A tryptophan lay on one strand of our target, a DUF4440 domain-containing protein from Bacteroidota, at a site it shared with several phenylalanines. Let us follow a 63-residue minibinder modelled against that site.

Here is the target: MRKKAFKFQTLYLSFLMIIGLNLTQAQEKKVAPTSQELYNEIAAMDTALFDAFNAKDMAKFKPLFTEDLEWYQDNGGLLSYETVFSNFEKMFENENKLTRQLVKGRLEVHPIKDFGAIETGVHQFRHIENGKEEIGTFKFMAIWKKVNNQWKISRMISYDH

And here is the starting binder: VEYDFDEIYEIRGNSPTARRARRALERARRAAARGDDELTEESLVLYYQLLAPGMFAFGFEDR

Predicted starting complex, target first:
């Protein structure tokens, strides 16, 4: 059995070398990101999206969604890109102080094979009501799609239980 | 001032945030109907501050 264990150990080392060489060669091709690379990409996109939201910068916010966006609301049905942005445009023109922040340590990113990524997490929305800061804490999910080498949100699902 | 409430998405659902948003929107409608522009605009500010979290809500973490 020790000879088998050494052979398995040699096989593991050879396997690691083959995987290493394949990763090196694959960098010339469309290589799927590792789970850490995907996490970092989507976290950066979440930051960019909600920096634009917090700044009320529609020119930066709106392009981060696909034009075929579908927003599924329980009891509200399916919202189109046009309906969603008609309302966000009114919101961004409105004198509000709403901001959004992630709760640290709660973000998860999962690949969607041949499509994009699932983002889930916990975030807080802060606003001023009657001169005082109000804070709401919520779970969220977004479906990201990579379109022409750019990440965009394609689907949102919201519901109240 | 004339407001087109039919263009405003009315958030659905039973979350506390969604219910508060709907109450704010209803207050805006009533204020607009009586010409109270200040309360209308204050109520719409509150509505839009609740709309985004109500639309993004997947579930409540600390409720």
């Amino acid at each position: 059995m020790r000879k088998k264990a050494f052979k398995f150990q040699t096989l593991y080392l050879s396997f690691l070398m083959i995987i290493g060489l394949n990763l090196t060669q694959a960098q010339e091709k469309k290589v799927a990101p590792t789970s850490q690379e995907l996490y970092n990409e989507i976290a950066a996109m979440d930051t960019a999206l909600f920096d634009a939201f917090n700044a009320k910068d529609m020119a930066k916010f709106k392009p981060l969604f696909t034009e075929d966006l579908e927003w599924y609301q329980d009891n509200g049905g399916l919202l189109s890109y046009e309906t969603v942005f008609s309302n966000f445009e009114k919101m961004f023109e409105n004198e509000n102080k709403l901001t959004r922040q992630l709760v640290k340590g709660r973000l998860e990113v999962h690949p969607i094979k041949d499509f994009g990524a699932i983002e889930t997490g916990v975030h807080q929305f802060r606003h001023i009501e009657n001169g005082k800061e109000e804070i709401g804490t919520f779970k969220f999910m977004a479906i990201w799609k990579k379109v022409n080498n750019q990440w965009k949100i394609s689907r949102m699902i919201s519901y109240d239980h | 001032v004339e407001y087109d409430f039919d263009e405003i998405y009315e958030i659905r659902g039973n979350s506390p945030t969604a219910r508060r948003a709907r109450r704010a929107l209803e207050r805006a409608r009533r204020a607009a109907a009586r010409g109270d522009d200040e309360l209308t605009e204050e109520s719409l500010v509150l509505y839009y501050q609740l709309l985004a979290p109500g639309m993004f809500a997947f579930g409540f973490e600390d409720r």

Every structure and every effect on binding that I describe came from a prediction, with nothing measured at the bench. At the start, the binder's second helix brought Met55 and Phe56 against that tryptophan, the target's Trp71, and the following loop ran beside the target strand carrying Lys139. A script made each mutant from the best design so far, which I call the template.

## Mutant 1: Ser15Arg/Gln49Leu

By the model's reckoning, Ser15Arg/Gln49Leu was a weaker binder than the template. Binder Ser15 had only grazed target Asp160, but Gln49 had rested against target Asn96, Leu98 and His127 and hydrogen-bonded to the backbone of Lys97 and Ile128. Leucine's side chain cannot make those bonds, a plausible cost, though the mutant gave no reliable pose to inspect.

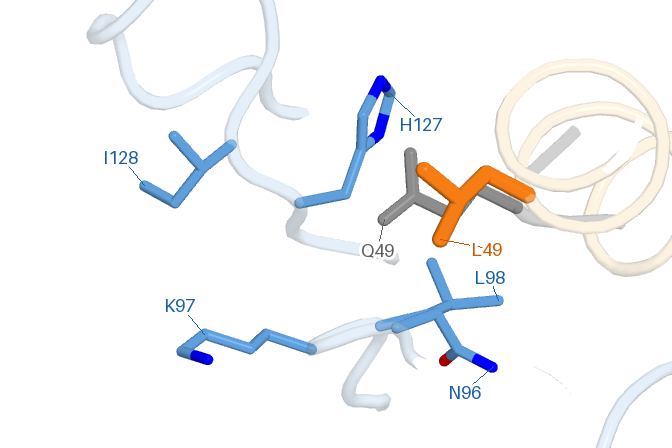
Gln49Leu, with the old side chain gray, the new one orange, and target residues including Asn96, Lys97 and His127 blue. Here and below, any dashes link polar atoms that lie close in one sampled model; only those that persist from model to model count as bonds in the text.

## Mutant 2: Arg12Glu/Met55Val/Glu61Trp

Carrying Arg12Glu/Met55Val/Glu61Trp, the binder was expected to be weaker than the template. Its Arg12 had touched target Asn75, its Met55 had leaned on target Trp71, and its Glu61 had formed a salt bridge with target Arg106. With the new placement uncertain, we could not single out a culprit.

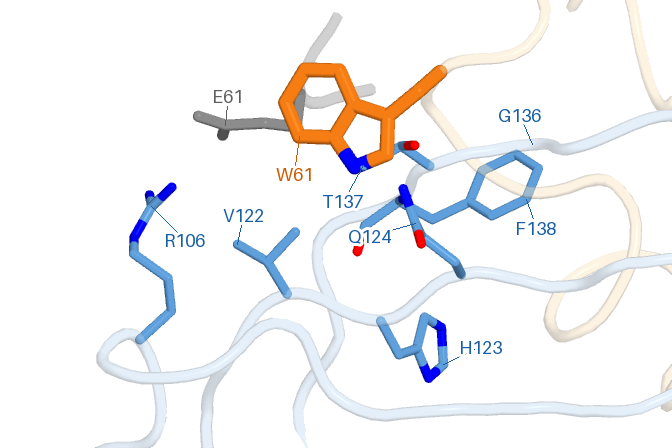
Glu61Trp laid onto the template's pose, near target Arg106, Val122 and Thr137.

## Mutant 3: Ala52Tyr/Phe56Trp

The Ala52Tyr/Phe56Trp mutant was predicted to bind less tightly than the template. Binder Ala52 had nestled against target Phe53 and Met91, and binder Phe56 in a pocket lined by target Phe50, Trp71, Phe88, His123, Phe125 and Met156. Larger rings may have overfilled this space, but no trustworthy pose emerged.

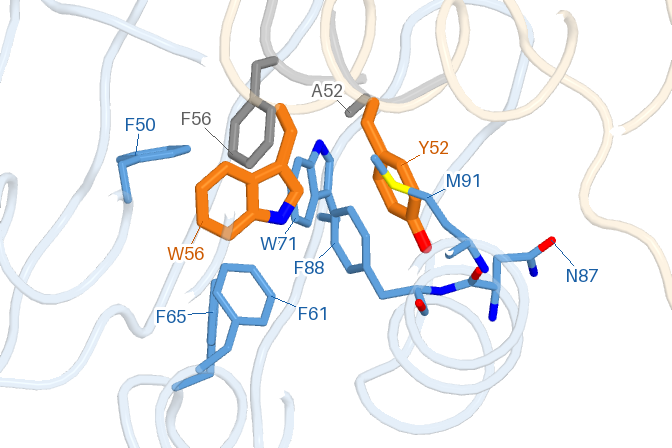
Ala52Tyr/Phe56Trp laid onto the template's pose, among target Phe50, Trp71, Phe88 and Met91.

## Mutant 4: Gly54Val/Phe58Val

Predicted binding after Gly54Val/Phe58Val was far stronger, and this became the template. Binder Gly54 had hardly reached the target, whereas valine met target His161. Binder Val58 kept phenylalanine's contacts with target Lys139, Phe140, Met141 and Tyr159, and binder Gly59 gained a backbone hydrogen bond to that tyrosine. Valine favors extended backbones and may have helped the loop pair with the target, though neither substitution was tried alone.

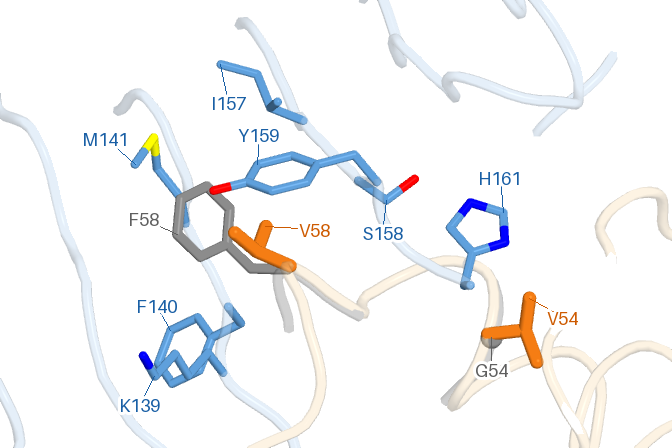
Gly54Val/Phe58Val beside target Lys139, Phe140, Tyr159 and His161.

## Mutant 5: Met55Ser/Phe56Trp/Val58Trp

After Met55Ser/Phe56Trp/Val58Trp, the modelled binder held on far more loosely than the template. Its Met55 and Phe56 had both met target Trp71, and its Val58 had lain along target Lys139. Serine offered less hydrophobic surface and the tryptophans needed more room; either could explain why no dependable pose was found.

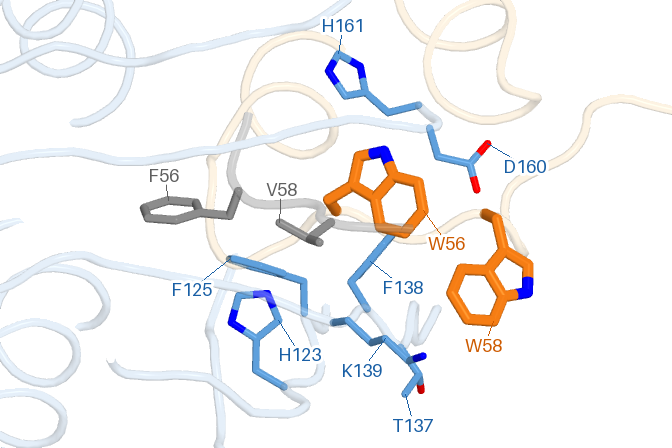
Phe56Trp/Val58Trp laid onto the template's pose, near target His123, Phe125, Phe138 and Lys139.

## Mutant 6: Glu7Arg

The model judged Glu7Arg a far weaker binder than the template. Binder Glu7 had just brushed target Lys90, and arginine found no lasting partner. Elsewhere, binder Gln49 lost its hydrogen bond to target Lys97. Repulsion from Lys90 is possible, but so light a contact hardly explains so large a drop.

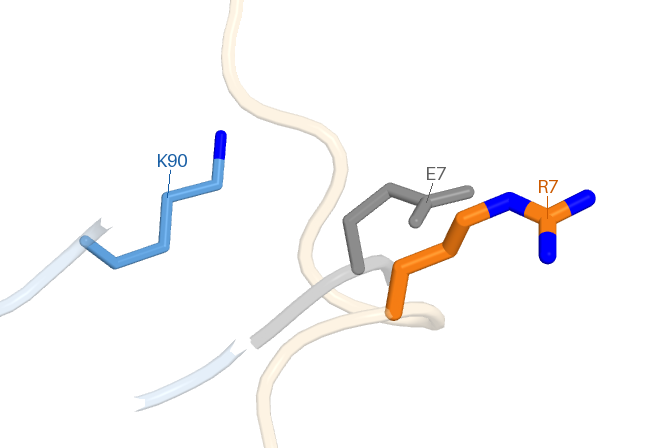
Glu7Arg with target Lys90.

## Mutant 7: Leu50His/Val58Phe/Glu61Gln

With Leu50His/Val58Phe/Glu61Gln, the binder was expected to be much weaker than the template. Its position 50 stayed at the fringe, and its restored Phe58 met the same partners as valine. Neutral Gln61 gave up the salt bridge to target Arg106, and binder Ala57 lost a backbone hydrogen bond to target Tyr159. Either loss may have mattered.

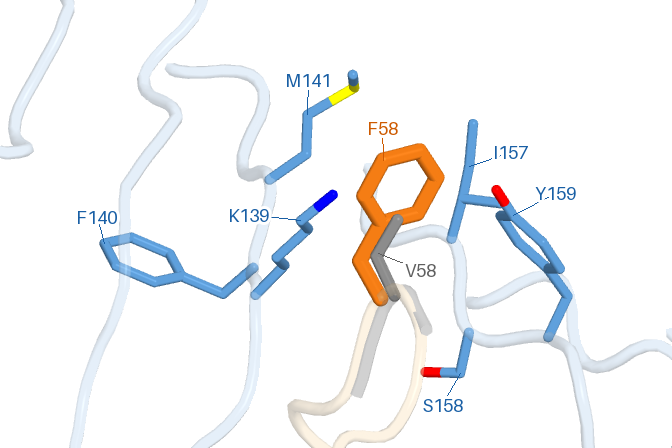
Val58Phe against target Lys139, Phe140, Met141 and Tyr159.

## Mutant 8: Asn14Gly/Phe56Leu

The Asn14Gly/Phe56Leu mutant was computed to bind far less tightly than the template. Binder Asn14 had paired backbone to backbone with target His161, and glycine may have loosened that loop. Leucine may also have filled the aromatic pocket less well than the flat ring of binder Phe56. Without a credible pose, both remained inferences.

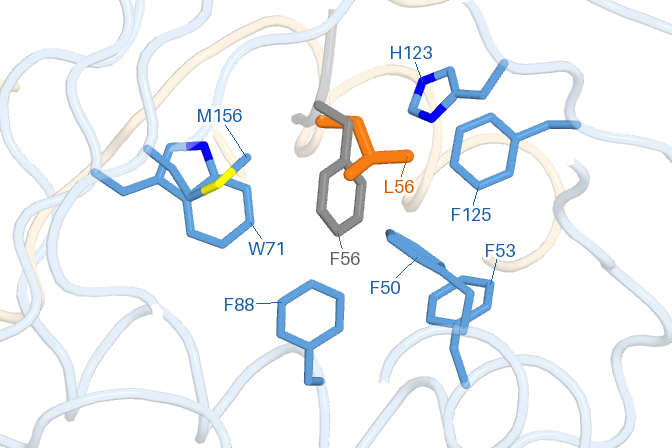
Phe56Leu laid onto the template's pose, among target Phe50, Trp71, Phe88 and Phe125.

## Mutant 9: Pro53Ala

Modelled binding after Pro53Ala was far weaker. Binder Pro53 had lain against target Phe125 and Phe138, and this substitution alone left the binder without a convincing placement. Alanine's methyl group was perhaps too small to cover those aromatic faces.

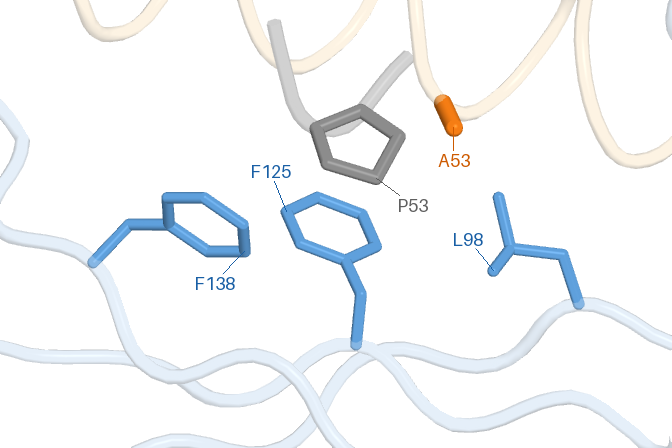
Pro53Ala laid onto the template's pose, beside target Leu98, Phe125 and Phe138.

## Mutant 10: Val45Thr/Pro53Gln/Phe60Glu

After Val45Thr/Pro53Gln/Phe60Glu, the binder was predicted to hold on more tightly, and it became the template. Its Thr45 kept valine's contact with target Asn96 and added a hydrogen bond to Asn94, as a hydroxyl can among amides. Its Gln53 still covered target Phe125 and Phe138, so proline itself was dispensable. Its Glu60 stayed on target Phe138 but left Asp160 and His161. The credit belonged to the set.

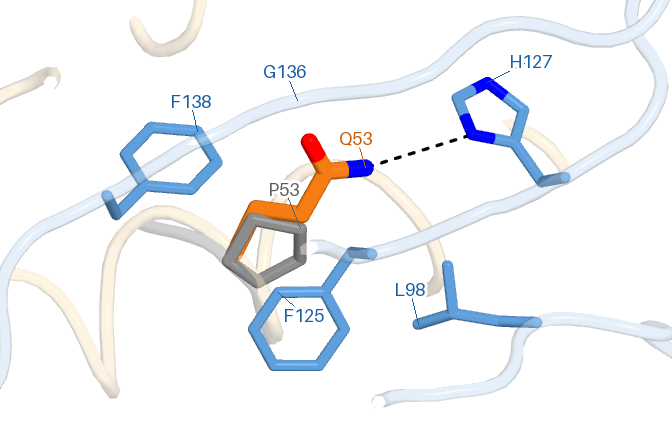
Pro53Gln beside target Phe125, His127 and Phe138.

## Mutant 11: Gly59Ile

In the model's estimate, Gly59Ile was a far weaker binder than the template. Binder Gly59 had made backbone hydrogen bonds to target Lys139 and Tyr159. Isoleucine kept no stable contact, and the whole binder shifted. Such close backbone pairing probably left no room for a branched side chain.

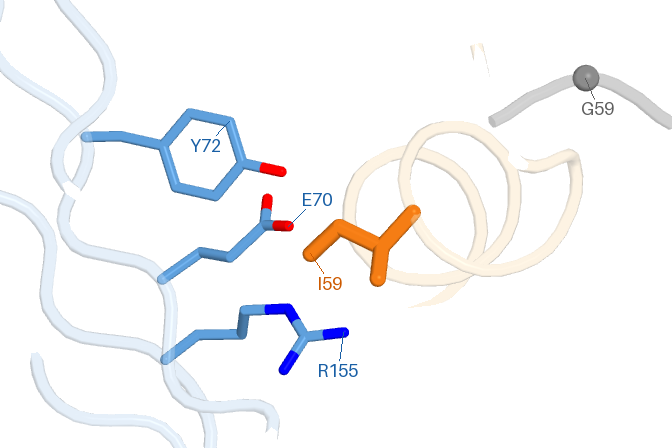
Gly59Ile, with the old binder laid onto the new pose, near target Glu70, Tyr72 and Arg155.

## Mutant 12: Tyr9Pro/Val54Gly/Glu60Asp

Carrying Tyr9Pro/Val54Gly/Glu60Asp, the binder was expected to be far weaker than the template. Its Pro9 lacked tyrosine's hydrogen bonds to target Gln73 and Asn87, as befits a residue with no donor. Its Gly54 lost a backbone hydrogen bond to target Ser158, and its shorter Asp60 scarcely reached target Phe138. Each could have contributed.

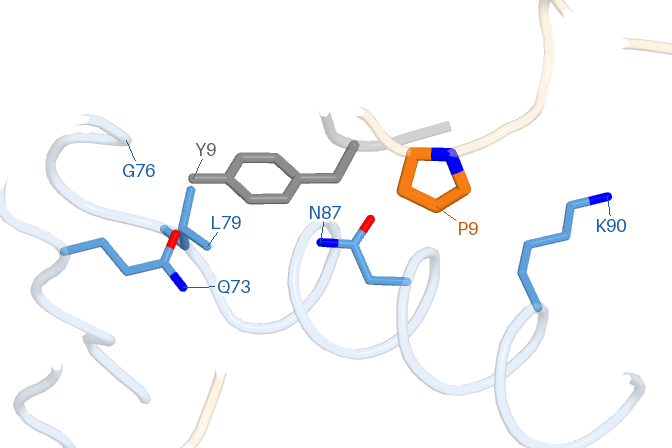
Tyr9Pro near target Gln73, Leu79, Asn87 and Lys90.

## Mutant 13: Tyr9Gln/Tyr48Arg/Gln53Arg

The Tyr9Gln/Tyr48Arg/Gln53Arg mutant was predicted to bind much less tightly than the template. Binder Arg53 added hydrogen bonds to target Phe125, His127 and Glu134. But binder Gln9 no longer covered target Leu79, and binder Arg48 left target Asn94 while putting a positive charge beside Lys90. The new bonds apparently could not offset the other changes.

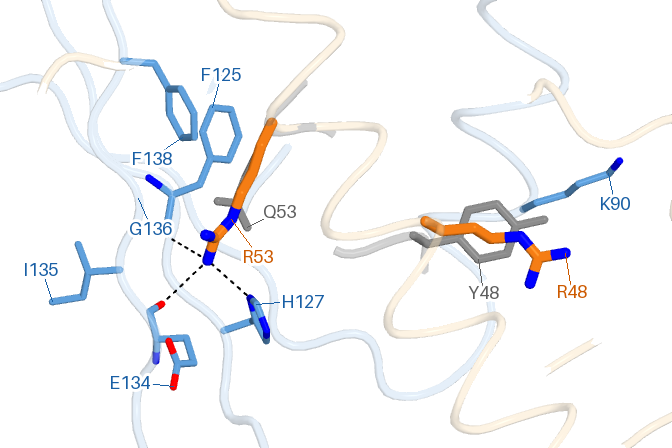
Tyr48Arg/Gln53Arg with target Lys90, Phe125, His127 and Glu134.

## Mutant 14: Thr45Ala/Gln49Arg/Gln53Arg

Computed binding after Thr45Ala/Gln49Arg/Gln53Arg was weaker. Binder Arg49 formed salt bridges with target Glu95 and Glu129 but lost the hydrogen bond to Lys97, while binder Arg20 switched from target Glu129 to Glu134. Binder Ala45 lost the bond to target Asn94, and binder Arg53 kept glutamine's aromatic partners. The salt bridges may have been a poor trade for well-placed neutral bonds.

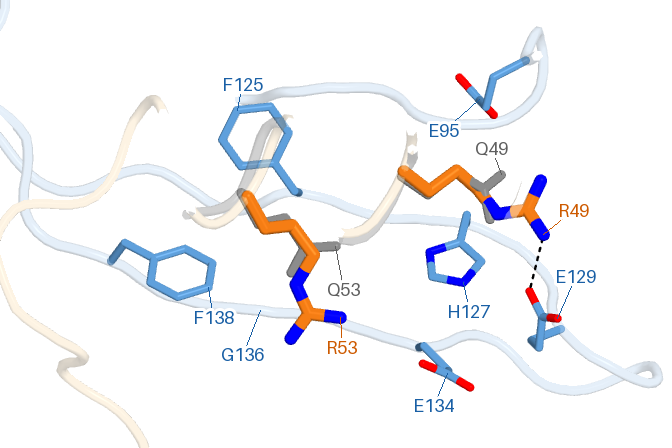
Gln49Arg/Gln53Arg with target Glu95, Phe125, Glu129 and Phe138.

## Mutant 15: Glu61Trp

After Glu61Trp, the modelled binder held on about as tightly as the template, which was retained. Tryptophan gave up the salt bridge but lay against target Arg106, Val122, Phe138 and Lys139, keeping the backbone bond to Thr137. Broader packing seemingly compensated for the charge. That hinted that the other substitutions had hurt mutant 2, although its template differed.

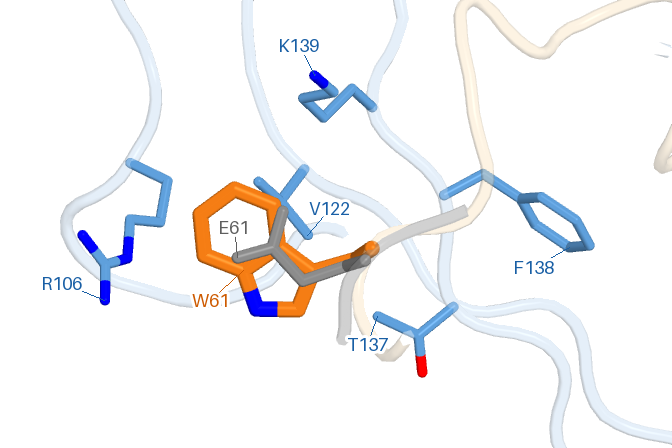
Glu61Trp against target Arg106, Val122, Thr137 and Lys139.

## Mutant 16: Ser15Val/Glu41Asp/Leu50Arg

By the model's reckoning, Ser15Val/Glu41Asp/Leu50Arg was a far weaker binder than the template. The original residues had merely skimmed target Asp160, Asn94 and His127, respectively, and the mutant could not be placed reliably. The contacts did not explain this result.

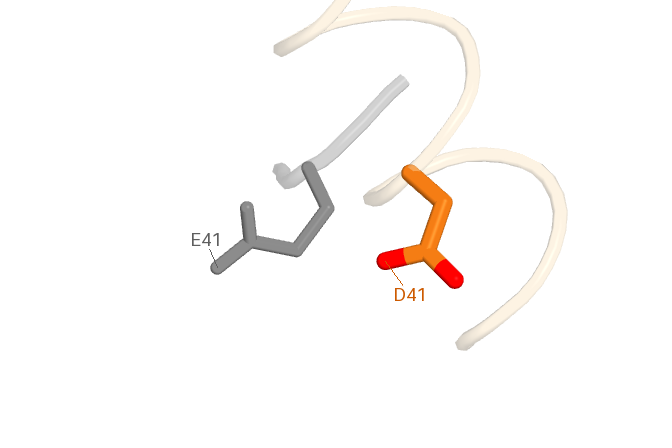
Glu41Asp laid onto the template's pose, with no target residue close enough to draw.

## Mutant 17: Leu51Met

With Leu51Met, the binder was expected to be stronger, and it became the template. Leucine had touched target Met91; methionine reached Asn87 too, plausibly because it is longer and more flexible. Nearby packing adjusted, with binder Met55 gaining target Leu79 and binder Ala52 leaving target Met91.

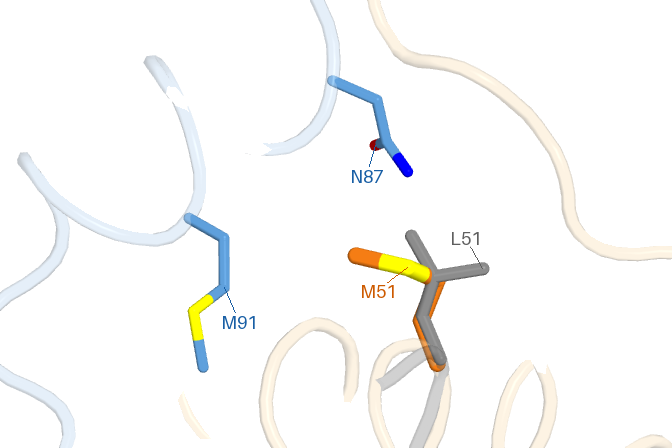
Leu51Met beside target Asn87 and Met91.

## Mutant 18: Gln49Tyr

The Gln49Tyr mutant was computed to bind less tightly than the template. Tyrosine hydrogen-bonded to the target backbone at Gly136 instead of Lys97. Binder Thr45 lost its bond to target Asn94, and binder Glu42 came near the like charge of target Glu129. The ring seemed to find its new partners at its neighbors' expense.

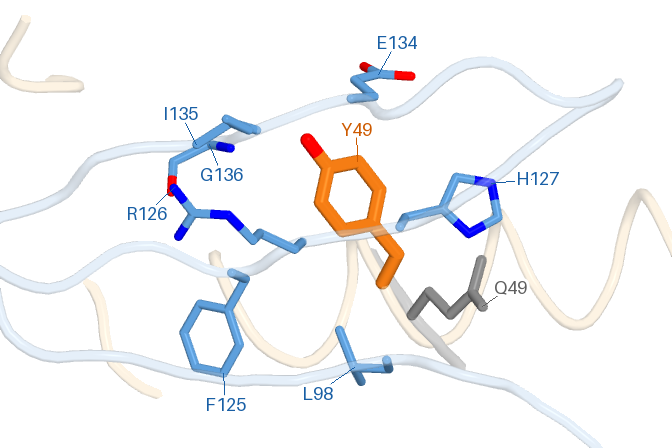
Gln49Tyr among target Leu98, Phe125, His127 and Gly136.

## Mutant 19: Tyr9Leu/Glu42Arg/Glu60Asp

Predicted binding after Tyr9Leu/Glu42Arg/Glu60Asp was far weaker. The binder moved, and its position 9 exchanged target Gln73, Leu79 and Asn87 for Tyr159 and His161. Binder Asp60 lost target Phe138, while binder position 42 had no lasting contact before or after. Losing tyrosine may have removed an anchor, though it was never replaced alone.

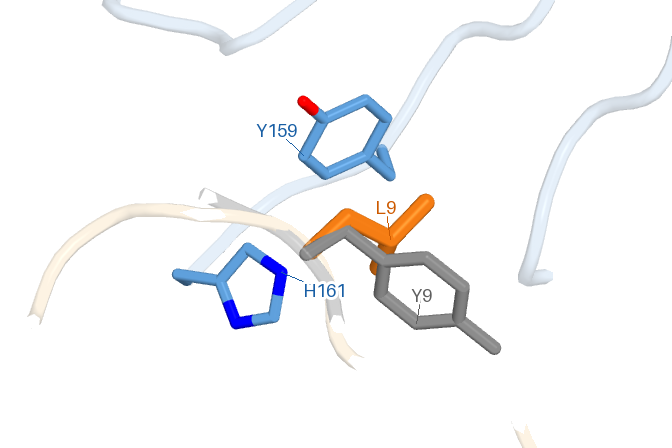
Tyr9Leu, with the old binder laid onto the new pose, near target Tyr159 and His161.

## What the predictions favored

The best design was mutant 17, predicted to bind far better than the start, with a confidently modelled interface. It carried Val45Thr/Leu51Met/Pro53Gln/Gly54Val/Phe58Val/Phe60Glu.

Here is its sequence: VEYDFDEIYEIRGNSPTARRARRALERARRAAARGDDELTEESLTLYYQLMAQVMFAVGEEDR

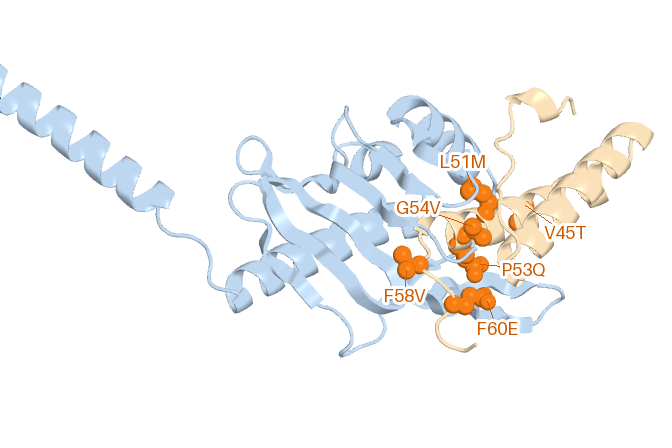
The final complex, with the target pale blue, the binder pale orange, and side chains that differ from the start as orange spheres.

So what did this target want? At the center, the predictions favored a close hydrophobic fit: binder Phe56 in the aromatic pocket, Met55 against target Trp71, a small residue at binder position 52, and methionine at 51. Binder position 53 seemed to need enough side chain to cover target Phe125 and Phe138, as proline and glutamine did.

Beyond the helix, they favored backbone pairing with target Lys139 and Tyr159, with glycine at binder position 59 and valines at 54 and 58 taken together. Binder position 61 accepted glutamate or tryptophan. Around the rim, the best design used hydrogen bonds from its Tyr9, Thr45 and Gln49, and packing from its Tyr48 and Glu60.

Single substitutions in the binder argued against arginine at 7, tyrosine at 49, alanine at 53 and isoleucine at 59. Combined ones cautioned, less directly, against resizing Phe56, replacing Tyr9 or shortening Glu60. New salt bridges and hydrogen bonds did not improve predicted binding in the mutants that traded away the contacts of binder Tyr9, Tyr48 or Gln49 by replacing those residues.